Biochemist: The target is an acetyltransferase-like isoleucine patch superfamily enzyme from Bacillota, possibly just one domain of it: MKTELEKCMAGENYNCHDEIFLGFKKTTRTLLSKYNSFSYGDKEEKREILGHLFGRIGINVSVGSPFICDYGCNIYIGNNVSVNMNCTFVDCNKITIGNNVLIASNV

The starting binder is a nanobody: QVQLVESGGGLVQAGGSLRLSCAASGIDVIFNSMAWYRQDPGKQRALVARIVLPGGTNYDDSVKGRFTISRDNAKNTVHLQMNSLKPEDTAVYYCNAFDMNLAVNYWGQGTQVTVSS

In silico complex, binder last:
């Protein structure tokens, strides 16, 4: 019998309120609270957090604070991407951003 | 107190396989980003493989298709299955845990992998 996590990863119907997904969201929110508390100029620390948060992150990527997402792991970002401040990615499903992309603030 | 204990290293001939294990205590592998790094003599540690929440994986290009990172959540352990080993894979391999709550890194002591030609 598949767990709800296994169902989700297989693209099947699943219970998104299962405790395991609530735990992931809580973890992401805690990390994002720290991410969003960094000052302008703390680029190395913010970039490291994104590497642990996103499913993929290429080179020369910046994400302006504040930033909000549900999980982070469903976000895949290529190279040379700038996400301006105040963006929210509702990544209940996979979000893919290619290369050489600028995303305006408040998206 | 967080501890990461690596095992499974050793000497193997080229083309062979090894399975590295990282037993974690004081930190849950299911809720934190886990990784393997390796270090050649005189160089900085380099990322080999990372597994993020809930199970997304990233690999250095030099190991894609040959190495697989995985979690065993019940045993609170992370593995690196290393197949088709090459002499270039010779290095000290380190387990890394990134605590998603504190945003800090923890490291194991390292395990030597030596691939003879």
């Amino acid at each position: 019998m598949k767990t709800e996590l296994e169902k989700c990863m297989a693209g099947e119907n699943y219970n998104c309120h299962d405790e395991i997904f609530l735990g992931f969201k809580k973890t992401t929110r805690t990390l994002l609270s720290k991410y969003n508390s960094f000052s302008y100029g703390d680029k190395e620390e913010k970039r490291e957090i994104l590497g642990h948060l996103f499913g993929r992150i290429g080179i020369n990527v910046s994400v302006g604070s504040p930033f909000i997402c549900d999980y982070g792991c469903n976000i895949y970002i290529g190279n040379n991407v700038s996400v301006n401040m105040n963006c929210t990615f509702v990544d209940c499903n996979k979000i893919t951003i290619g290369n050489n992309v600028l995303i305006a603030s408040n998206v | 107190q967080v501890q990461l204990v690596e095992s499974g290293g050793g000497l193997v001939q080229a083309g062979g396989s090894l399975r590295l294990s990282c037993a974690a205590s004081g930190i849950d592998v299911i809720f934190n980003s886990m990784a393997w790094y390796r270090q050649d003599p005189g160089k900085q540690r380099a990322l080999v493989a990372r597994i993020v929440l809930p199970g997304g994986t990233n690999y250095d290009d030099s190991v894609k298709g040959r190495f697989t990172i995985s979690r065993d959540n019940a045993k609170n352990t992370v593995h690196l299955q290393m197949n088709s080993l090459k002499p270039e894979d010779t290095a000290v391999y380190y387990c890394n845990a990134f605590d998603m709550n504190l945003a800090v890194n923890y490291w194991g002591q390292g395990t030597q992998v030596t691939v003879s030609s």

How does it sit, numbering each chain sequentially rather than by an antibody scheme?

Structural biologist: The structures and binding changes are all computed, not measured. The nanobody's CDR1 residues Ile30 and Phe31 and CDR2 residues Leu53 and Pro54 gather around target Phe24. Its Ser33 and Arg50 hydrogen-bond to target His52, while its Val52 and Phe98 lie against that histidine. CDR3 also covers target Thr27, Thr30, Leu31, Lys34 and Ile49, and binder Asn105 hydrogen-bonds to target Glu48.

Biochemist: Does p.Met100Asn/p.Ala103Trp make this binder stickier?

Structural biologist: No, it is predicted to be far less sticky. In the parent sequence, Met100 rests on target Thr27 and Leu31, and Ala103 on target Lys34 and Ile49. The mutant cannot be placed reliably. Lost hydrophobic contact or crowding by tryptophan could be responsible, but the replacements cannot be judged separately.

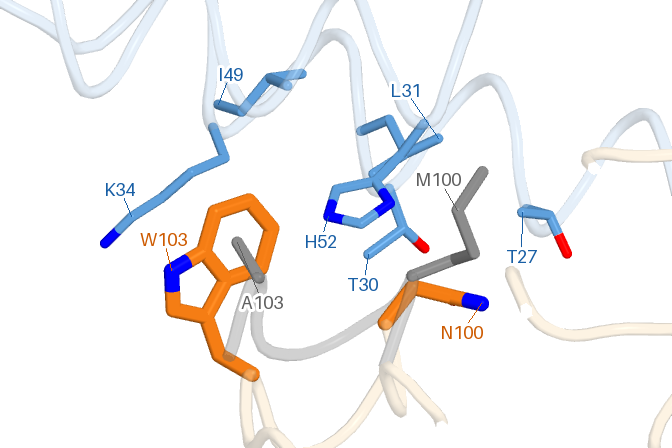
The p.Met100Asn/p.Ala103Trp sites near target Thr27, Leu31, Lys34 and Ile49, with old side chains gray, new ones orange and target residues blue. In every panel, a dashed line is a polar contact in that particular model; the discussion ignores those that don't recur across predictions.

Biochemist: Should p.Leu53Asp go into the affinity-maturation round?

Structural biologist: No; it is predicted to undermine binding. Binder Leu53 touches target Phe24 and Thr27, whereas aspartate keeps only Phe24. A short, charged side chain probably suits that aromatic neighbour poorly. Binder Val52 also loses contact with target His52.

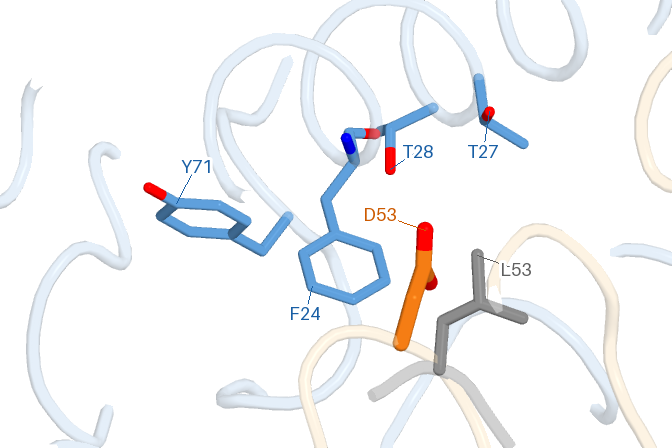
The p.Leu53Asp site with target Phe24 and Thr27.

Biochemist: Would one anticipate p.Ile30Tyr/p.Arg50Val binding less well than the parent sequence?

Structural biologist: Yes, weaker binding is predicted. The replacements remove an isoleucine lying against target Ile20 and Phe24, and an arginine hydrogen-bonded to target His52. With no trustworthy arrangement for the mutant, the cause stays unresolved.

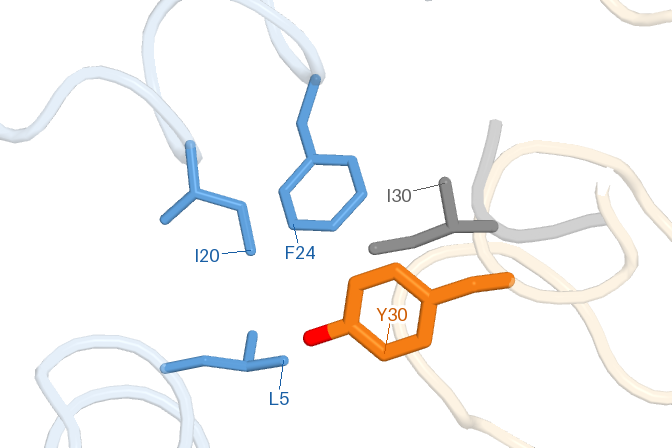
The p.Ile30Tyr site with target Leu5, Ile20 and Phe24.

Biochemist: Does p.Leu102Thr make it stickier?

Structural biologist: No, it is modelled as about equally sticky. Either side chain at this CDR3 position only grazes target Lys34, so there is probably little to gain or lose.

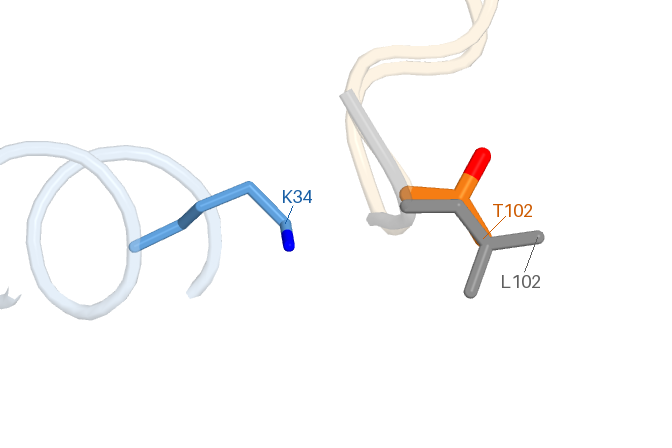
The p.Leu102Thr site with target Lys34.

Biochemist: Should p.Phe98Tyr go into affinity maturation?

Structural biologist: Optional; predicted binding seems unaffected. Tyrosine preserves the ring's contacts with target Leu31 and His52 and also reaches Glu48, without evident benefit. The parent sequence keeps Phe98.

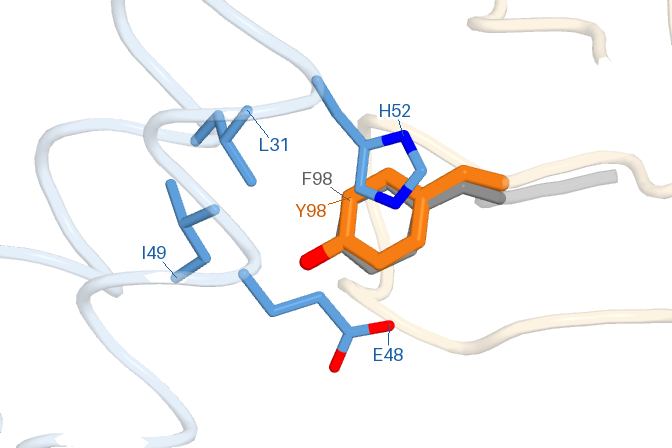
The p.Phe98Tyr site with target Leu31, Glu48 and His52.

Biochemist: Would one expect p.Ser33Glu/p.Phe98Leu to bind less well?

Structural biologist: Yes, far weaker binding is expected. Both original residues meet target His52, the serine through a hydrogen bond, and the mutant has no dependable placement. A longer, charged side chain or a missing aromatic ring might disrupt that site, though neither is isolated here.

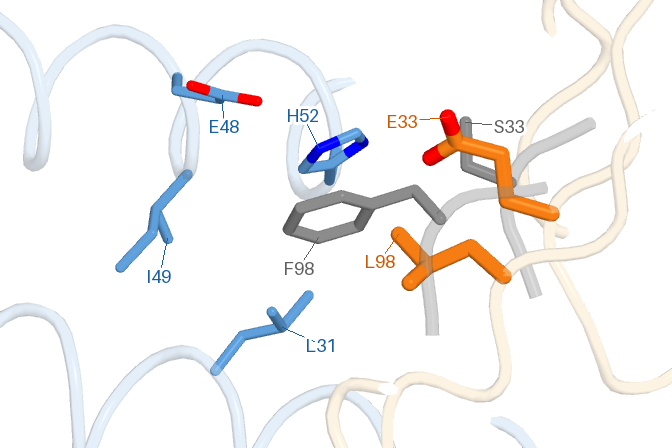
The p.Ser33Glu/p.Phe98Leu sites with target Leu31 and His52.

Biochemist: Is the binder stickier with p.Arg50Asn?

Structural biologist: No, about equally sticky in the prediction. Arginine's hydrogen bond to target His52 disappears, and asparagine merely brushes target Gly51. That bond appears dispensable, although the binder retains Arg50.

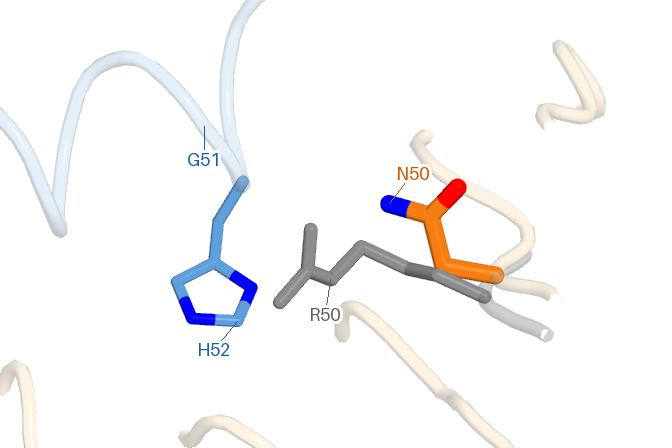
The p.Arg50Asn site with target Gly51 and His52.

Biochemist: Does p.Val52Ile belong in the maturation round?

Structural biologist: Yes; it is predicted to boost binding. Isoleucine keeps valine's contact with target His52 and extends to target Cys73, in a loop. The extra carbon plausibly fills spare room without adding polarity. This mutant becomes the parent sequence.

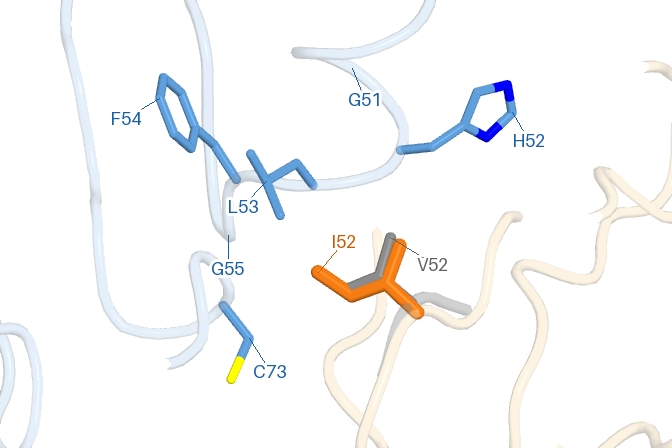
The p.Val52Ile site with target His52 and Cys73.

Biochemist: Is the p.Ile52His mutant expected to bind less well than the parent sequence?

Structural biologist: Yes, weaker binding is predicted. The new histidine hydrogen-bonds to the backbone of target His52 and Phe54 and touches target His52 and Gly55, but loses Cys73. Those bonds may not repay the cost of taking a polar ring out of water and giving up hydrophobic contact.

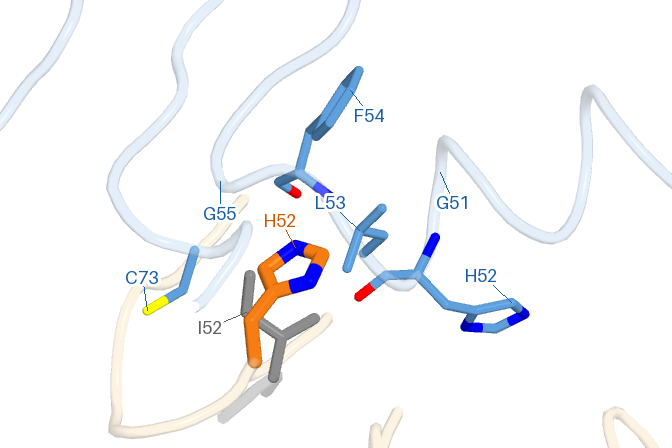
The p.Ile52His site with target His52, Phe54, Gly55 and Cys73.

Biochemist: Does p.Ser33Ile/p.Pro54Ile make the binder stickier?

Structural biologist: Yes, stickier by prediction. Binder Ile54 keeps proline's contacts with target Phe24 and Cys73 and adds Tyr71, while binder Leu53 trades target Thr27 for Cys73. Meanwhile, binder Ile33 loses serine's hydrogen bond and only skims target His52, which binder Ile52 no longer contacts. A gain at one position may be masking a cost at the other. Both replacements enter the parent sequence.

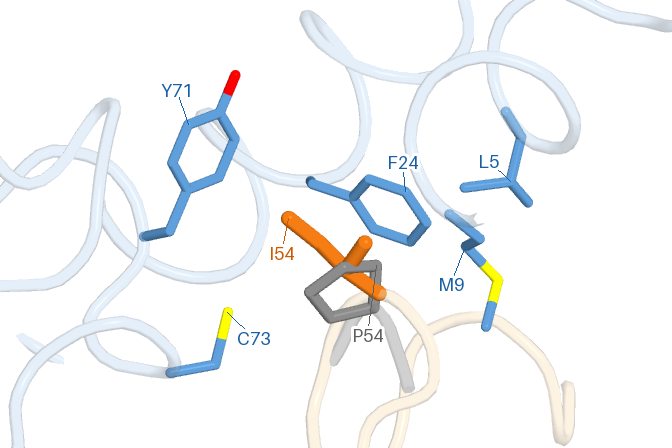
The p.Pro54Ile site with target Phe24, Tyr71 and Cys73.

Biochemist: Should p.Gly56Val go into the maturation round?

Structural biologist: No; on this parent sequence it is predicted to undermine binding severely. Binder Gly56 has no consistent target contact, and the mutant's position is too uncertain to interpret. Valine might restrict the CDR2 backbone, but the contacts offer no explanation.

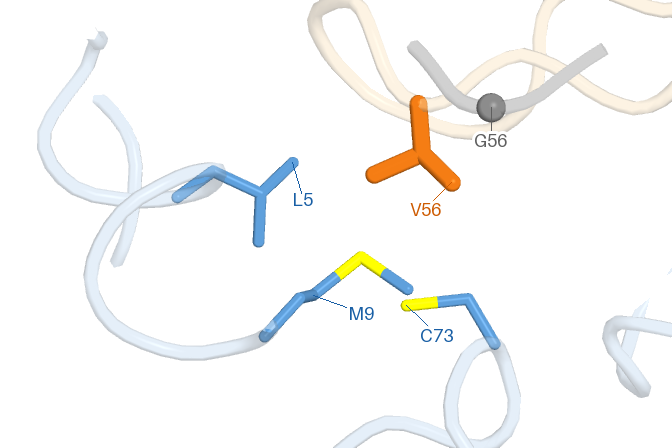
The p.Gly56Val site with target Leu5, Met9 and Cys73.

Biochemist: Would one expect p.Ile33Phe to bind less well?

Structural biologist: Yes, weaker binding is expected. Where isoleucine hardly reaches target His52, phenylalanine presses against target His52 and Leu53. Binder Arg50 also gains hydrogen bonds to the target backbone at His52, Phe54 and Gly55. Added contacts need not mean a better fit, and the bulky ring may force an awkward seating.

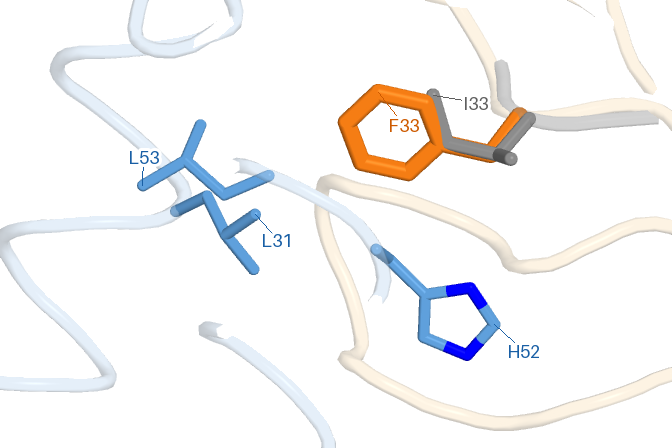
The p.Ile33Phe site with target His52 and Leu53.

Biochemist: Does p.Ile33Ser make it stickier?

Structural biologist: Yes, it is computed to be stickier. Serine restores the hydrogen bond and close fit to target His52. Binder Ile52 regains that histidine, binder Leu53 returns from target Cys73 to Thr27, and binder Ile54 gains target Phe21, although binder Arg50 loses a bond to the backbone of target Gly51. This becomes the parent sequence. It differs from the earlier p.Val52Ile mutant only by p.Pro54Ile, so that replacement is favorable in its own right.

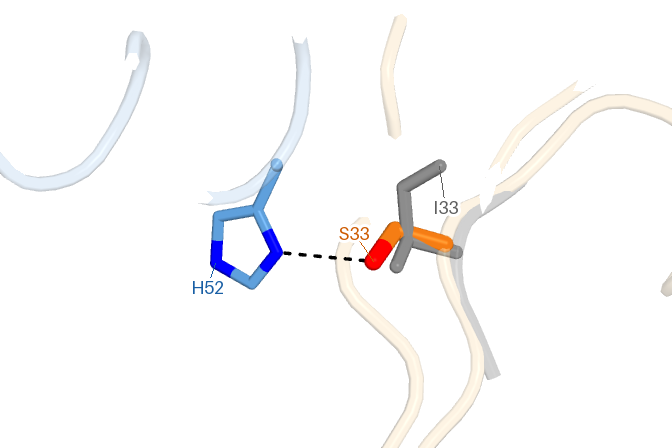
The p.Ile33Ser site with target His52.

Biochemist: On this parent sequence, should p.Gly56Val go into maturation?

Structural biologist: Optional; modelled binding seems unaffected. Valine touches target Cys73 where glycine has no lasting contact, but glycine is kept. The same replacement is very damaging alongside binder Ile33, so its effect apparently depends on how the rest of the interface sits.

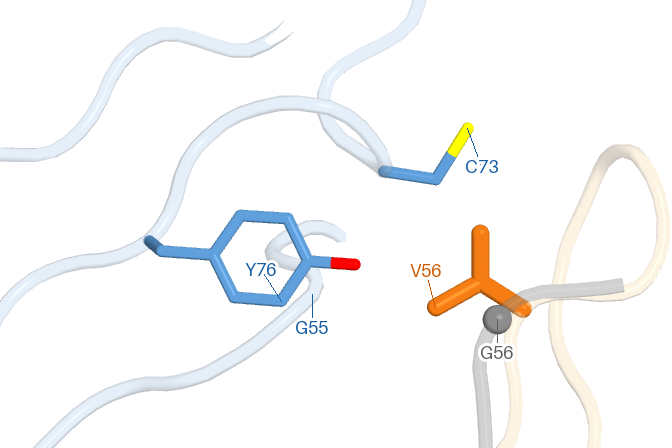
The p.Gly56Val site with target Gly55, Cys73 and Tyr76.

Biochemist: Would one anticipate p.Leu53Lys binding less well?

Structural biologist: Yes, weaker binding is predicted. Lysine keeps target Phe24, touches Tyr71, and hydrogen-bonds to target Thr28 and the Tyr71 backbone. However, both it and binder Met100 lose target Thr27, which binder Phe31 picks up. Together with the aspartate result, this suggests the site prefers a hydrophobic side chain to either charge.

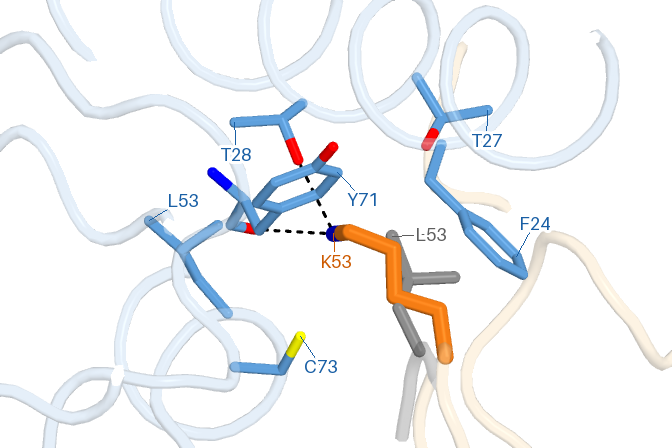
The p.Leu53Lys site with target Phe24, Thr27, Thr28 and Tyr71.

Biochemist: Is it stickier with p.Ile30Val?

Structural biologist: No, predicted stickiness is about the same. The shorter valine loses target Ile20 but holds Phe24, which may be the more useful contact. The parent sequence is unchanged.

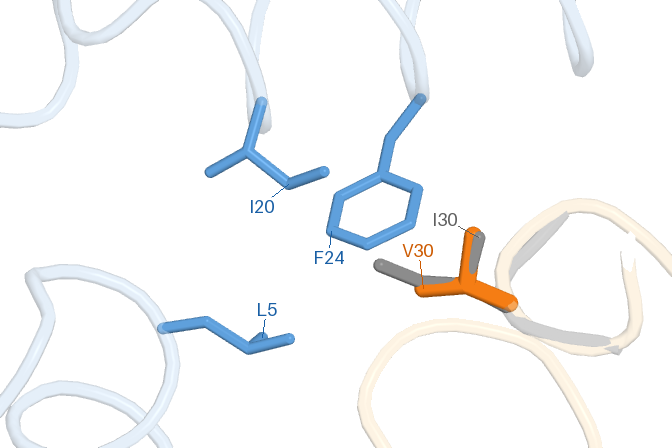
The p.Ile30Val site with target Ile20 and Phe24.

Biochemist: Should p.Ile30Leu/p.Gly55Pro go into the maturation round?

Structural biologist: No; it is predicted to undermine binding. Leucine preserves isoleucine's contacts with target Ile20 and Phe24. Proline loses glycine's faint touch on target Met9, and binder Ile54 loses target Phe21. A stiffened CDR2 is a plausible cause, but neither replacement is tested alone.

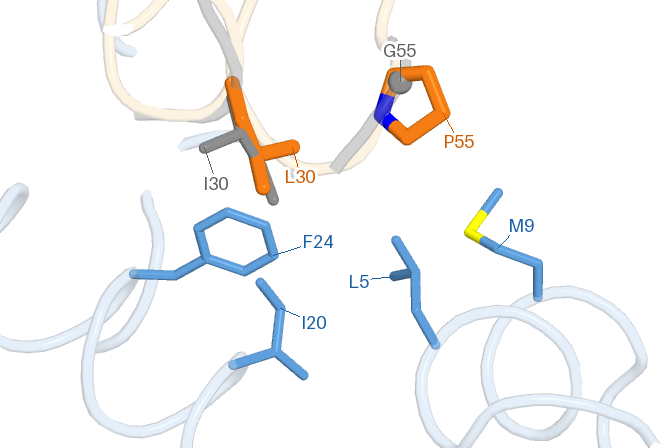
The p.Ile30Leu/p.Gly55Pro sites with target Met9, Ile20 and Phe24.

Biochemist: Which design comes out best overall?

Structural biologist: The one carrying p.Val52Ile/p.Pro54Ile. It is predicted to bind far better than the start, with moderate confidence in the modelled interface. Its sequence is: QVQLVESGGGLVQAGGSLRLSCAASGIDVIFNSMAWYRQDPGKQRALVARIILIGGTNYDDSVKGRFTISRDNAKNTVHLQMNSLKPEDTAVYYCNAFDMNLAVNYWGQGTQVTVSS

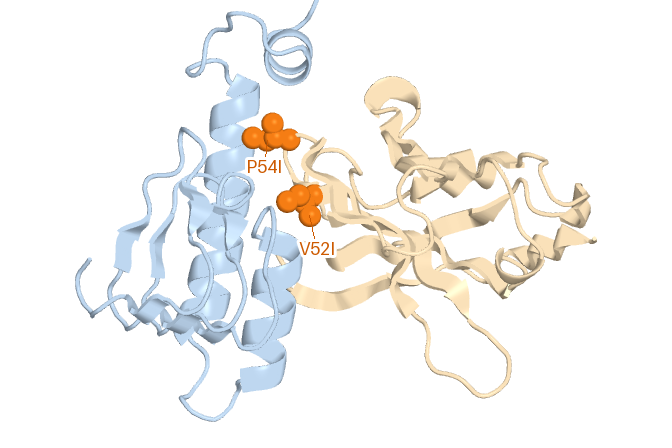
The whole final complex, with the target pale blue, the binder pale orange and the p.Val52Ile/p.Pro54Ile side chains as orange spheres.

Biochemist: What does this target want from a binder?

Structural biologist: The predictions favor branched hydrophobic side chains across CDR2: Ile52 against target His52 and Cys73, Leu53 against target Phe24 and Thr27, and Ile54 among target Phe21, Phe24, Tyr71 and Cys73. At binder position 33, they favor a small serine that hydrogen-bonds to target His52.

Around that core, binder Ile30 and Phe31 cover target Ile20 and Phe24, binder Phe98 and Met100 meet target Leu31, and binder Asn105 bonds to target Glu48. The binder appears to tolerate valine at 30, asparagine at 50, tyrosine at 98 and threonine at 102.

The predictions disfavor bulk at binder position 33, histidine at 52 and charge at 53, even when new hydrogen bonds appear. Valine at 56 is risky in a way that depends on the surrounding sequence, and the paired replacements involving positions 100 and 103, or proline at 55, call for caution without identifying a single culprit.